Substitutions in a minibinder against a class I cytochrome c

The target is cytochrome c class I from a Crocinitomicaceae bacterium.

Target sequence: MMEQKMKMWTKQLPILNPYLMKISLPLFFLAIISFMNGCGDSNRDYGSELYTKHCSNCHGIEGQGLQDLYPPLKGADYLIENQGDLACQILYGMNGEIVVNGKAFNQAMPSIPHLSDVDLTNIINYISKNIEPSVKPVTLREVKNRIYDCK

Starting binder: SRERLREYIEALRRPVAFYRETLREYRRSLRRNGPSEEAEALYQDLEHDAAIIQPIYTKVIEEAEAL

A model of the two together, with the target as the first chain:
């Protein structure tokens, strides 16, 4: 189907025939839906599910933390300054006292050692997009490289 | 404070709900298949949920006693 014919046809729809408009709109909608059904995964949906399941119970849905028990992710100086360690920290957990935004936190962060490199990539990118934009998005290759030497 | 207590109590709601749901699935898995890899995975999930619940519950008790 030639693009010129399609553009010409759509510009004429409001003036000509209501029946042609009705048929053309559903076909146009189906084409758009087909492109949206491409293999591009919805990183937001999968990352949101992983964050909700593995992170939100401690750090909150918005990354706000919980009092003096669990540190925030949103606006967290520790997270921002140590973001290169984030994949390893999720995978193997954290122990010992850390200071986040001037406040001490000493509750252990449990490990989640069965998360895949794909899972970690999606979690970190969800945090980057929806929780703390100062965390840079990561690629799968970067995550693989970072977790190679966690210990 | 009463506000800190409320916040800790609210923070229990989701992990307790996950724990209860996972416990139902674990019991169903045992009835249907007995000890299995599925049941083992569900048991690990229960231990994970319990590890989240316990520190928050401790804070609830501490804040309640401070009132």
């Amino acid at each position: 189907m030639m693009e010129q014919k399609m553009k010409m046809w759509t510009k004429q729809l409001p003036i000509l025939n209501p029946y042609l408009m009705k048929i053309s709109l559903p076909l146009f909608f189906l084409a758009i839906i087909s492109f949206m059904n491409g293999c591009g995964d919805s990183n937001r949906d999968y990352g949101s599910e992983l964050y909700t399941k593995h992170c939100s119970n401690c750090h909150g849905i918005e990354g706000q933390g919980l009092q003096d028990l669990y540190p925030p992710l949103k606006g967290a100086d520790y997270l921002i300054e140590n973001q290169g360690d984030l994949a390893c920290q999720i995978l193997y957990g954290m122990n010992g006292e850390i200071v986040v935004n001037g406040k001490a936190f000493n509750q252990a962060m449990p490990s989640i050692p069965h998360l895949s490199d794909v899972d970690l990539t999606n979690i970190i990118n969800y945090i980057s997009k929806n929780i703390e934009p100062s965390v840079k998005p990561v690629t799968l290759r970067e995550v693989k490289n970072r977790i190679y030497d966690c210990k | 404070s009463r506000e800190r207590l409320r916040e800790y109590i609210e923070a229990l709601r989701r992990p307790v709900a996950f724990y209860r749901e996972t416990l139902r699935e674990y019991r169903r898995s045992l009835r249907r298949n007995g000890p299995s890899e599925e049941a083992e995975a569900l048991y690990q999930d229960l231990e994970h949920d319990a590890a989240i619940i316990q520190p928050i519950y401790t804070k609830v008790i501490e804040e309640a006693e401070a009132l």

Nothing here was measured in a binding experiment; the structures and outcomes are all computed predictions.

Trial 1. If we introduce L23E, predicted binding holds steady. Binder position 23, in helix 1, makes no lasting contact with the target as either leucine or glutamate. The pose shifts, but the new charge finds no partner, and the starting design remains the current lead.

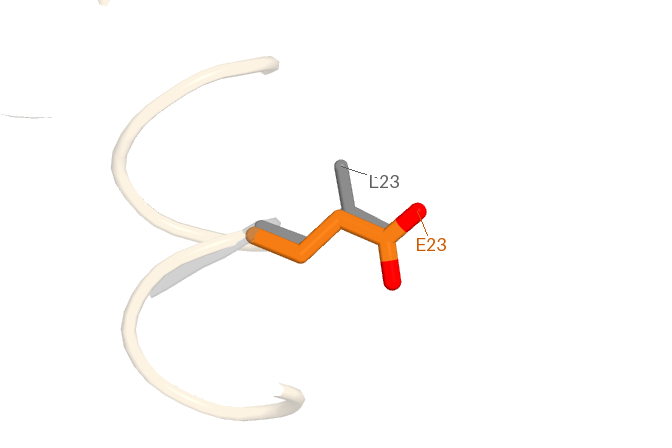
L23E with the old binder overlaid on the new pose, old side chain gray and new orange, and no target residue (blue in these close-ups) near enough to draw. Each close-up shows one of several predicted models, with close polar atoms joined by dashes; only those that persist from model to model count as bonds in the text.

Trial 2. With E40R installed, the binder is predicted to be far inferior, and it can no longer be placed reliably on the target. Its Glu40, in helix 2, has no persistent target contact to lose, so the contacts do not explain the cost of this charge reversal. We keep the glutamate.

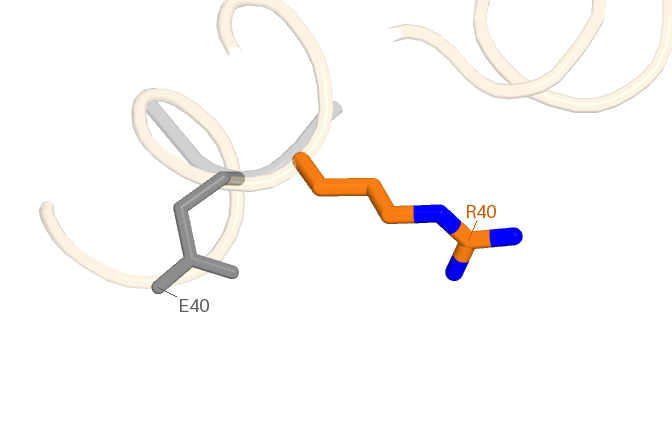
E40R with the variant overlaid on the earlier pose and no target residue near enough to draw.

Trial 3. As far as predicted binding goes, H48Y is neutral. The binder's His48, in helix 2, only grazes target Pro110. The longer tyrosine lies against target Pro110 and Ile112 and hydrogen-bonds to the backbone of His54, while binder Arg14 gains a hydrogen bond to target Ser56. The added contacts bring no clear advantage, and the current lead stands.

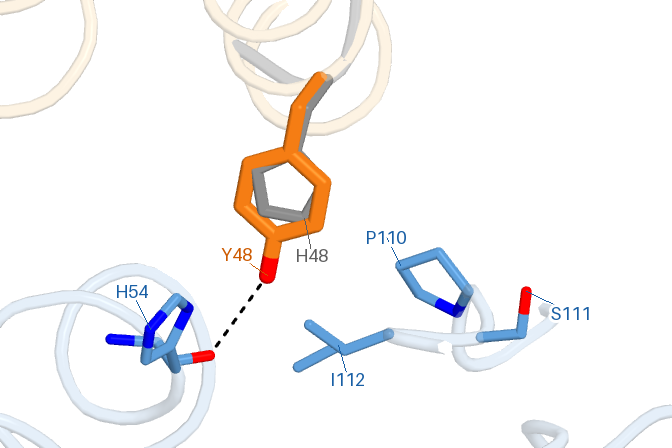
H48Y with target His54, Pro110, Ser111 and Ile112.

Trial 4. The A11Y variant is expected to bind much less tightly than the current lead. The binder's Ala11, in helix 1, sits against target Leu66, and with tyrosine there no dependable pose emerges. The likely reason is steric: where a methyl group already reaches the target, an aromatic ring may hold the helix away. Alanine stays.

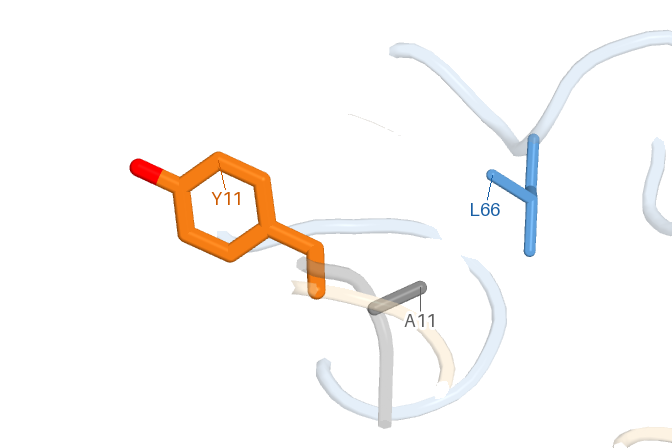
A11Y near target Leu66, with the variant overlaid on the earlier pose.

Trial 5. Y8H renders the binder less potent in the prediction, and its placement becomes uncertain. The binder's Tyr8, in helix 1, rests on target Leu66, Gln67 and Leu69 and hydrogen-bonds to Asp68. Histidine is smaller and more polar, probably a poor cover for two leucines. The substitution is dropped.

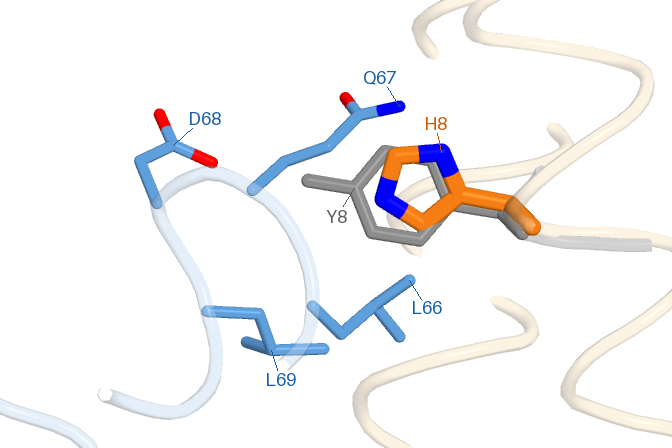
Y8H with target Leu66, Gln67, Asp68 and Leu69.

Trial 6. Taken together, P15H and F18S fall below the current lead in predicted binding. Both helix 1 residues originally lean on target Asn57. The new His15 keeps that contact and hydrogen-bonds to the asparagine's backbone, and Ser18 also hydrogen-bonds to Asn57. The pose moves, with binder Asp45, His48 and Ile52 picking up target His114, Ile112 and Tyr70 respectively, but Ile52 leaves Asn57. The new hydrogen bonds may not repay the lost packing, though we cannot single out either substitution. Neither is kept.

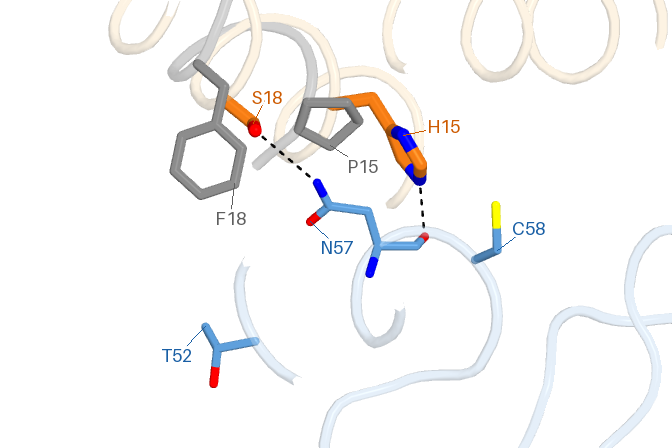
P15H and F18S with target Thr52, Asn57 and Cys58.

Trial 7. If we introduce Y8L, the model shows essentially unchanged binding. Leucine still covers target Leu66 and Gln67 but gives up Leu69 and the hydrogen bond to Asp68. In the shifted pose, binder Arg4 loses its salt bridge to target Asp68 and gains a backbone hydrogen bond with Gln67; binder Pro55 leaves target Leu69, and binder His48 settles on target Pro110. Set beside histidine, this suggests that hydrophobic packing matters more at position 8 than the hydroxyl does. The current lead keeps tyrosine.

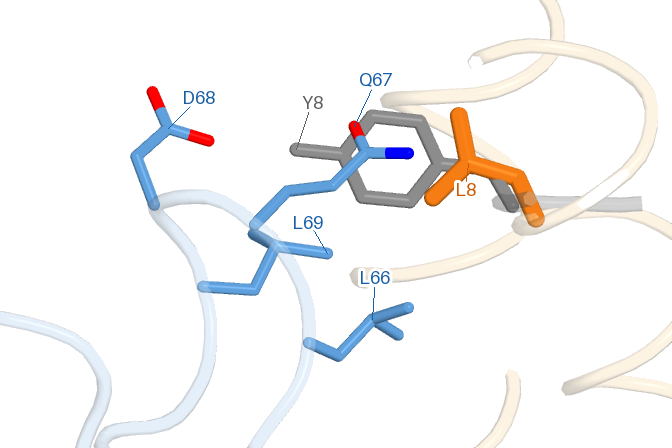
Y8L with target Leu66, Gln67, Asp68 and Leu69.

Trial 8. With E7A and K59M installed, we have a predicted equivalent of the current lead. In helix 1, Ala7 still touches target Gln67 but loses the glutamate's hydrogen bond to it and the contact with Leu66. In helix 2, Met59 preserves the lysine's packing against target Leu69 but cannot form its salt bridge to Asp68. The pose shifts, and binder Tyr8 also loses its hydrogen bond to target Asp68. These polar links appear expendable, perhaps because water competes for them, but the pair is not adopted.

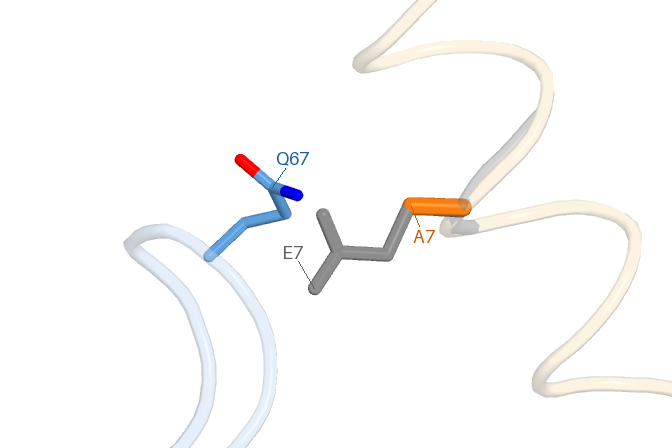
E7A near target Gln67, with the old binder overlaid on the new pose.

Trial 9. For modelled binding, combining R14F and I56R is severely detrimental, leaving no trustworthy pose. The binder's Arg14, in helix 1, only brushes target Thr52, Ser56, Asn57 and Ile61, whereas its Ile56, in helix 2, nestles against target Leu66 and Tyr70. Forcing a charge onto that hydrophobic patch is a plausible cause, but the phenylalanine could also be responsible. Both are discarded.

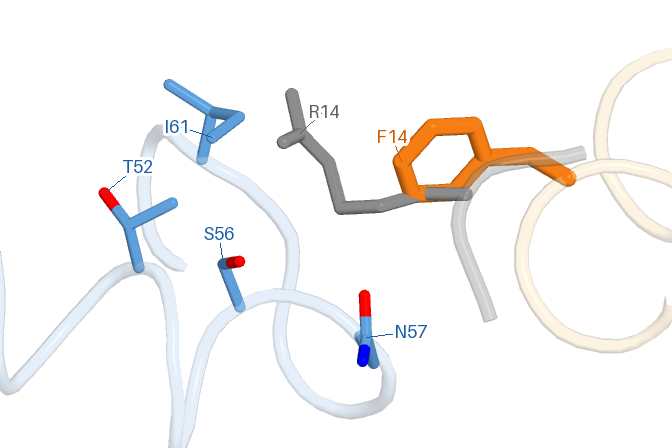
R14F near target Thr52, Ser56, Asn57 and Ile61, with the variant overlaid on the earlier pose.

Trial 10. The P55A variant is predicted to bind more tightly and becomes the current lead. The binder's Pro55, in helix 2, presses against target Leu69 and Gln107; alanine merely skims those two and Tyr70. Elsewhere, binder Arg14 hydrogen-bonds to target Ser56 and binder His48 packs against target Pro110. Since local contact decreases, the benefit may come through the backbone: alanine restores the amide hydrogen that proline lacks and could let the helix seat better.

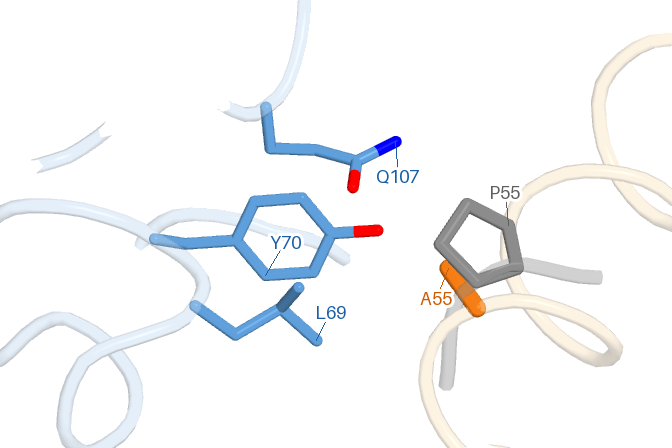
P55A with target Leu69, Tyr70 and Gln107.

Trial 11. H48Y and A51P together render the binder far more potent in the model, and both join Ala55 in the current lead. As in trial 3, Tyr48 extends the contact with target Pro110 to Ile112 and hydrogen-bonds to the His54 backbone. Position 51, also in helix 2, has no stable target contact before or after. Binder Arg14 loses its hydrogen bond to target Ser56, and binder Phe18 comes off target Asn57. Proline might adjust the helix to the tyrosine's advantage, but H48Y alone was tested only on the starting design and A51P never alone, so the credit belongs to the pair.

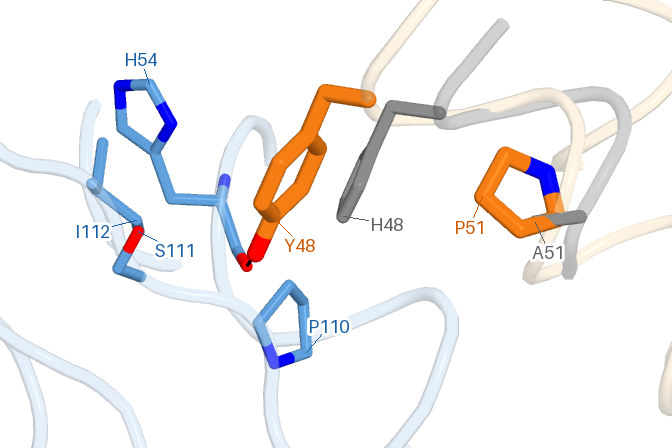
H48Y and A51P with target His54, Pro110, Ser111 and Ile112.

Trial 12. The prediction places S29A with E65A level with the current lead. Binder positions 29, in helix 1, and 65, in helix 2, do not engage the target consistently with either the old or the new side chains. Alanine suits a helix but adds nothing to the interface here, and neither substitution is carried forward.

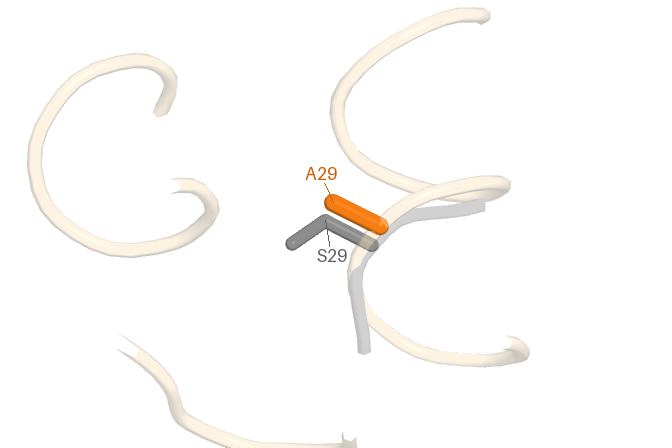
S29A, with no target residue near enough to draw.

Trial 13. If we introduce D49R, we see looser predicted binding. The binder's Asp49, in helix 2, makes only glancing contact with target Asn57. Arginine reaches the backbone of target Lys53 with a hydrogen bond, but the salt bridge from binder Asp45 to that lysine disappears. A positive side chain is probably unwelcome beside the lysine, so we retain aspartate.

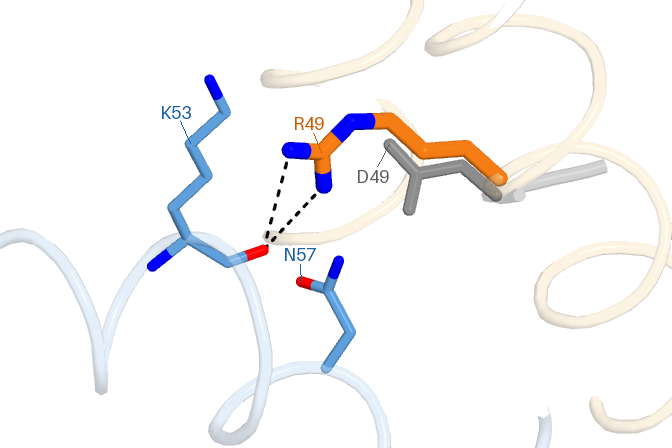
D49R with target Lys53 and Asn57.

Trial 14. With T22D and D49R installed, the binder is expected to be inferior to the current lead. Its Thr22, in helix 1, has no regular target contact, and Asp22 only just reaches target Lys53. Binder Arg49 again hydrogen-bonds to that lysine's backbone, with the two positive charges close together. The added acid does not rescue the arginine, which fits the idea of repulsion, and the pair is set aside.

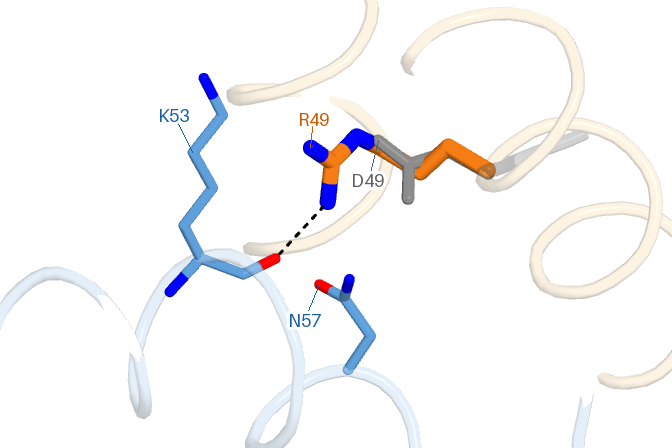
D49R in the double variant, with target Lys53 and Asn57.

Trial 15. On its own, T22D is strongly detrimental to computed binding. Neither side chain holds a target contact, but binder Ile52 slips off target Asn57 while binder Arg14 regains its hydrogen bond to target Ser56. The effect looks indirect, and the contacts leave its size unexplained. It is milder alongside Arg49, possibly because the opposite charges partly offset each other. Threonine stays.

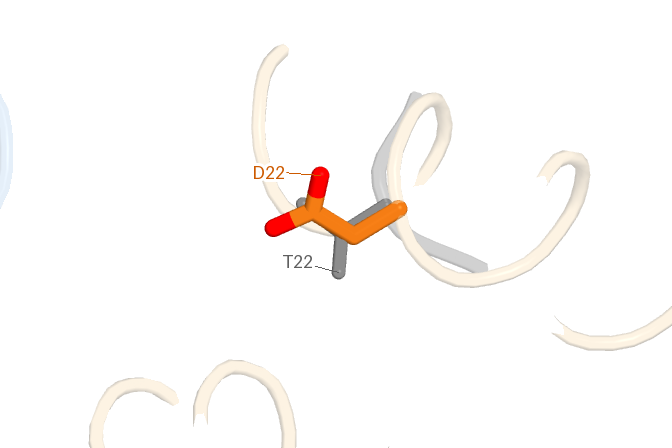
T22D, with no target residue near enough to draw.

Trial 16. The R4Y variant binds less tightly than the current lead, according to the model. At this helix 1 position, tyrosine reproduces the arginine's packing and hydrogen bond with target Gln67 but cannot form the salt bridge to Asp68. Binder Glu7 also loses contact with target Leu66. The missing charge may matter, although trials 7 and 8 each tolerated one of these losses in the starting design. We keep arginine.

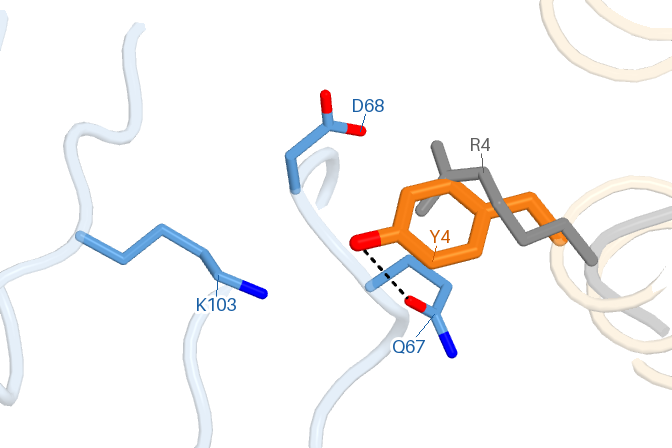
R4Y with target Gln67, Asp68 and Lys103.

Trial 17. Y8M and I52F jointly render the binder much less potent in the prediction, with no reliable placement. They replace the tyrosine on the target's Leu66 to Leu69 loop and the helix 2 isoleucine that fits against target Asn57 and Cys58. Because leucine was tolerated at position 8, crowding by phenylalanine is a reasonable suspicion, but methionine's flexibility could also hurt. Neither is isolated, and neither is kept.

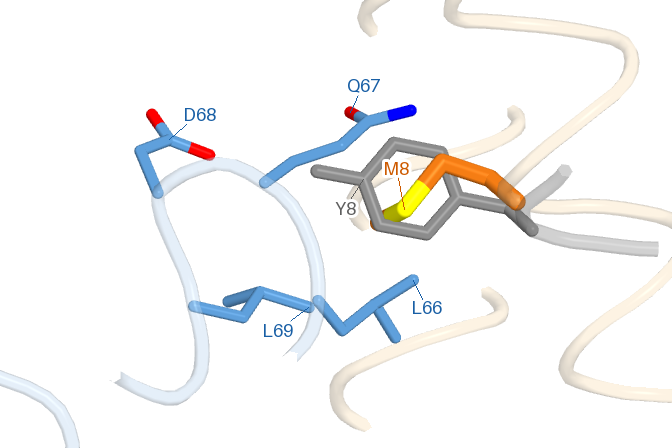
Y8M with target Leu66, Gln67, Asp68 and Leu69.

Trial 18. Modelling places P15Y far below the current lead. Tyrosine touches target Asn57 just as proline does, but the surrounding contacts rearrange. Binder Phe18 gains target Lys53 and Asn57, and binder Ile52 moves from target Asn57 to Pro110. Binder Tyr48 loses its hydrogen bond to the target's His54 backbone, and binder Glu7 leaves target Leu66. The histidine variant in trial 6 also displaced Ile52, so a large ring here may disturb the seating of both helices. Proline is retained.

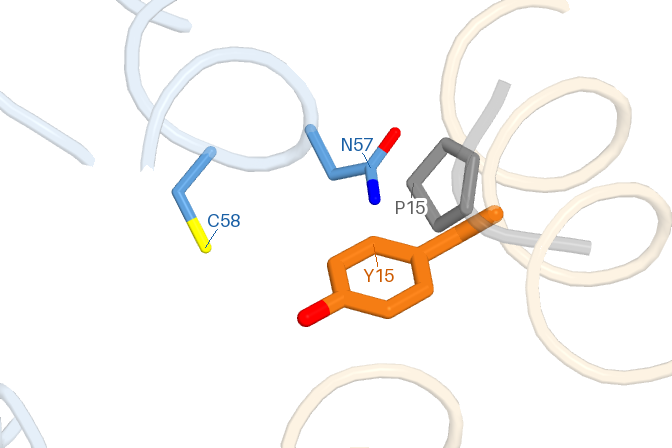
P15Y near target Asn57 and Cys58, with the old binder overlaid on the new pose.

The best design overall comes from trial 11 and carries H48Y, A51P and P55A. Its interface is modelled with confidence, and its predicted binding is far better than that of the starting design.

Final binder: SRERLREYIEALRRPVAFYRETLREYRRSLRRNGPSEEAEALYQDLEYDAPIIQAIYTKVIEEAEAL

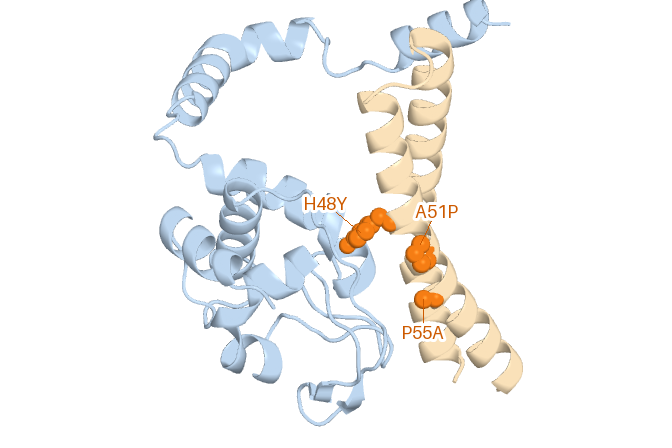
The whole final complex, with the target pale blue, the binder pale orange and the side chains that differ from the start as orange spheres.

The predictions favor close, largely hydrophobic packing on the target's loop from Leu66 to Tyr70. On the binder, that means tyrosine or leucine at 8, a small residue at 11 and probably a nonpolar one such as isoleucine at 56. Arg4, Glu7 and Lys59 add polar links to target Gln67 and Asp68; arginine is preferred to tyrosine at 4, while the other two look replaceable.

Around target Asn57 and Cys58, the model favors the binder's compact Pro15 and Ile52, with Arg14 resting on nearby target Ile61. In helix 2 it prefers alanine to proline at 55, and the pairing of Pro51 with a Tyr48 that reaches target His54, Pro110 and Ile112. Target Lys53 appears best met by an acid, binder Asp45.

The predictions argue against large rings at binder positions 11 and 15, histidine at 8 and arginine at 49, and less certainly against phenylalanine at 52 and arginine at 56. They also favor leaving binder Thr22 and Glu40 alone, although neither holds a contact with the target.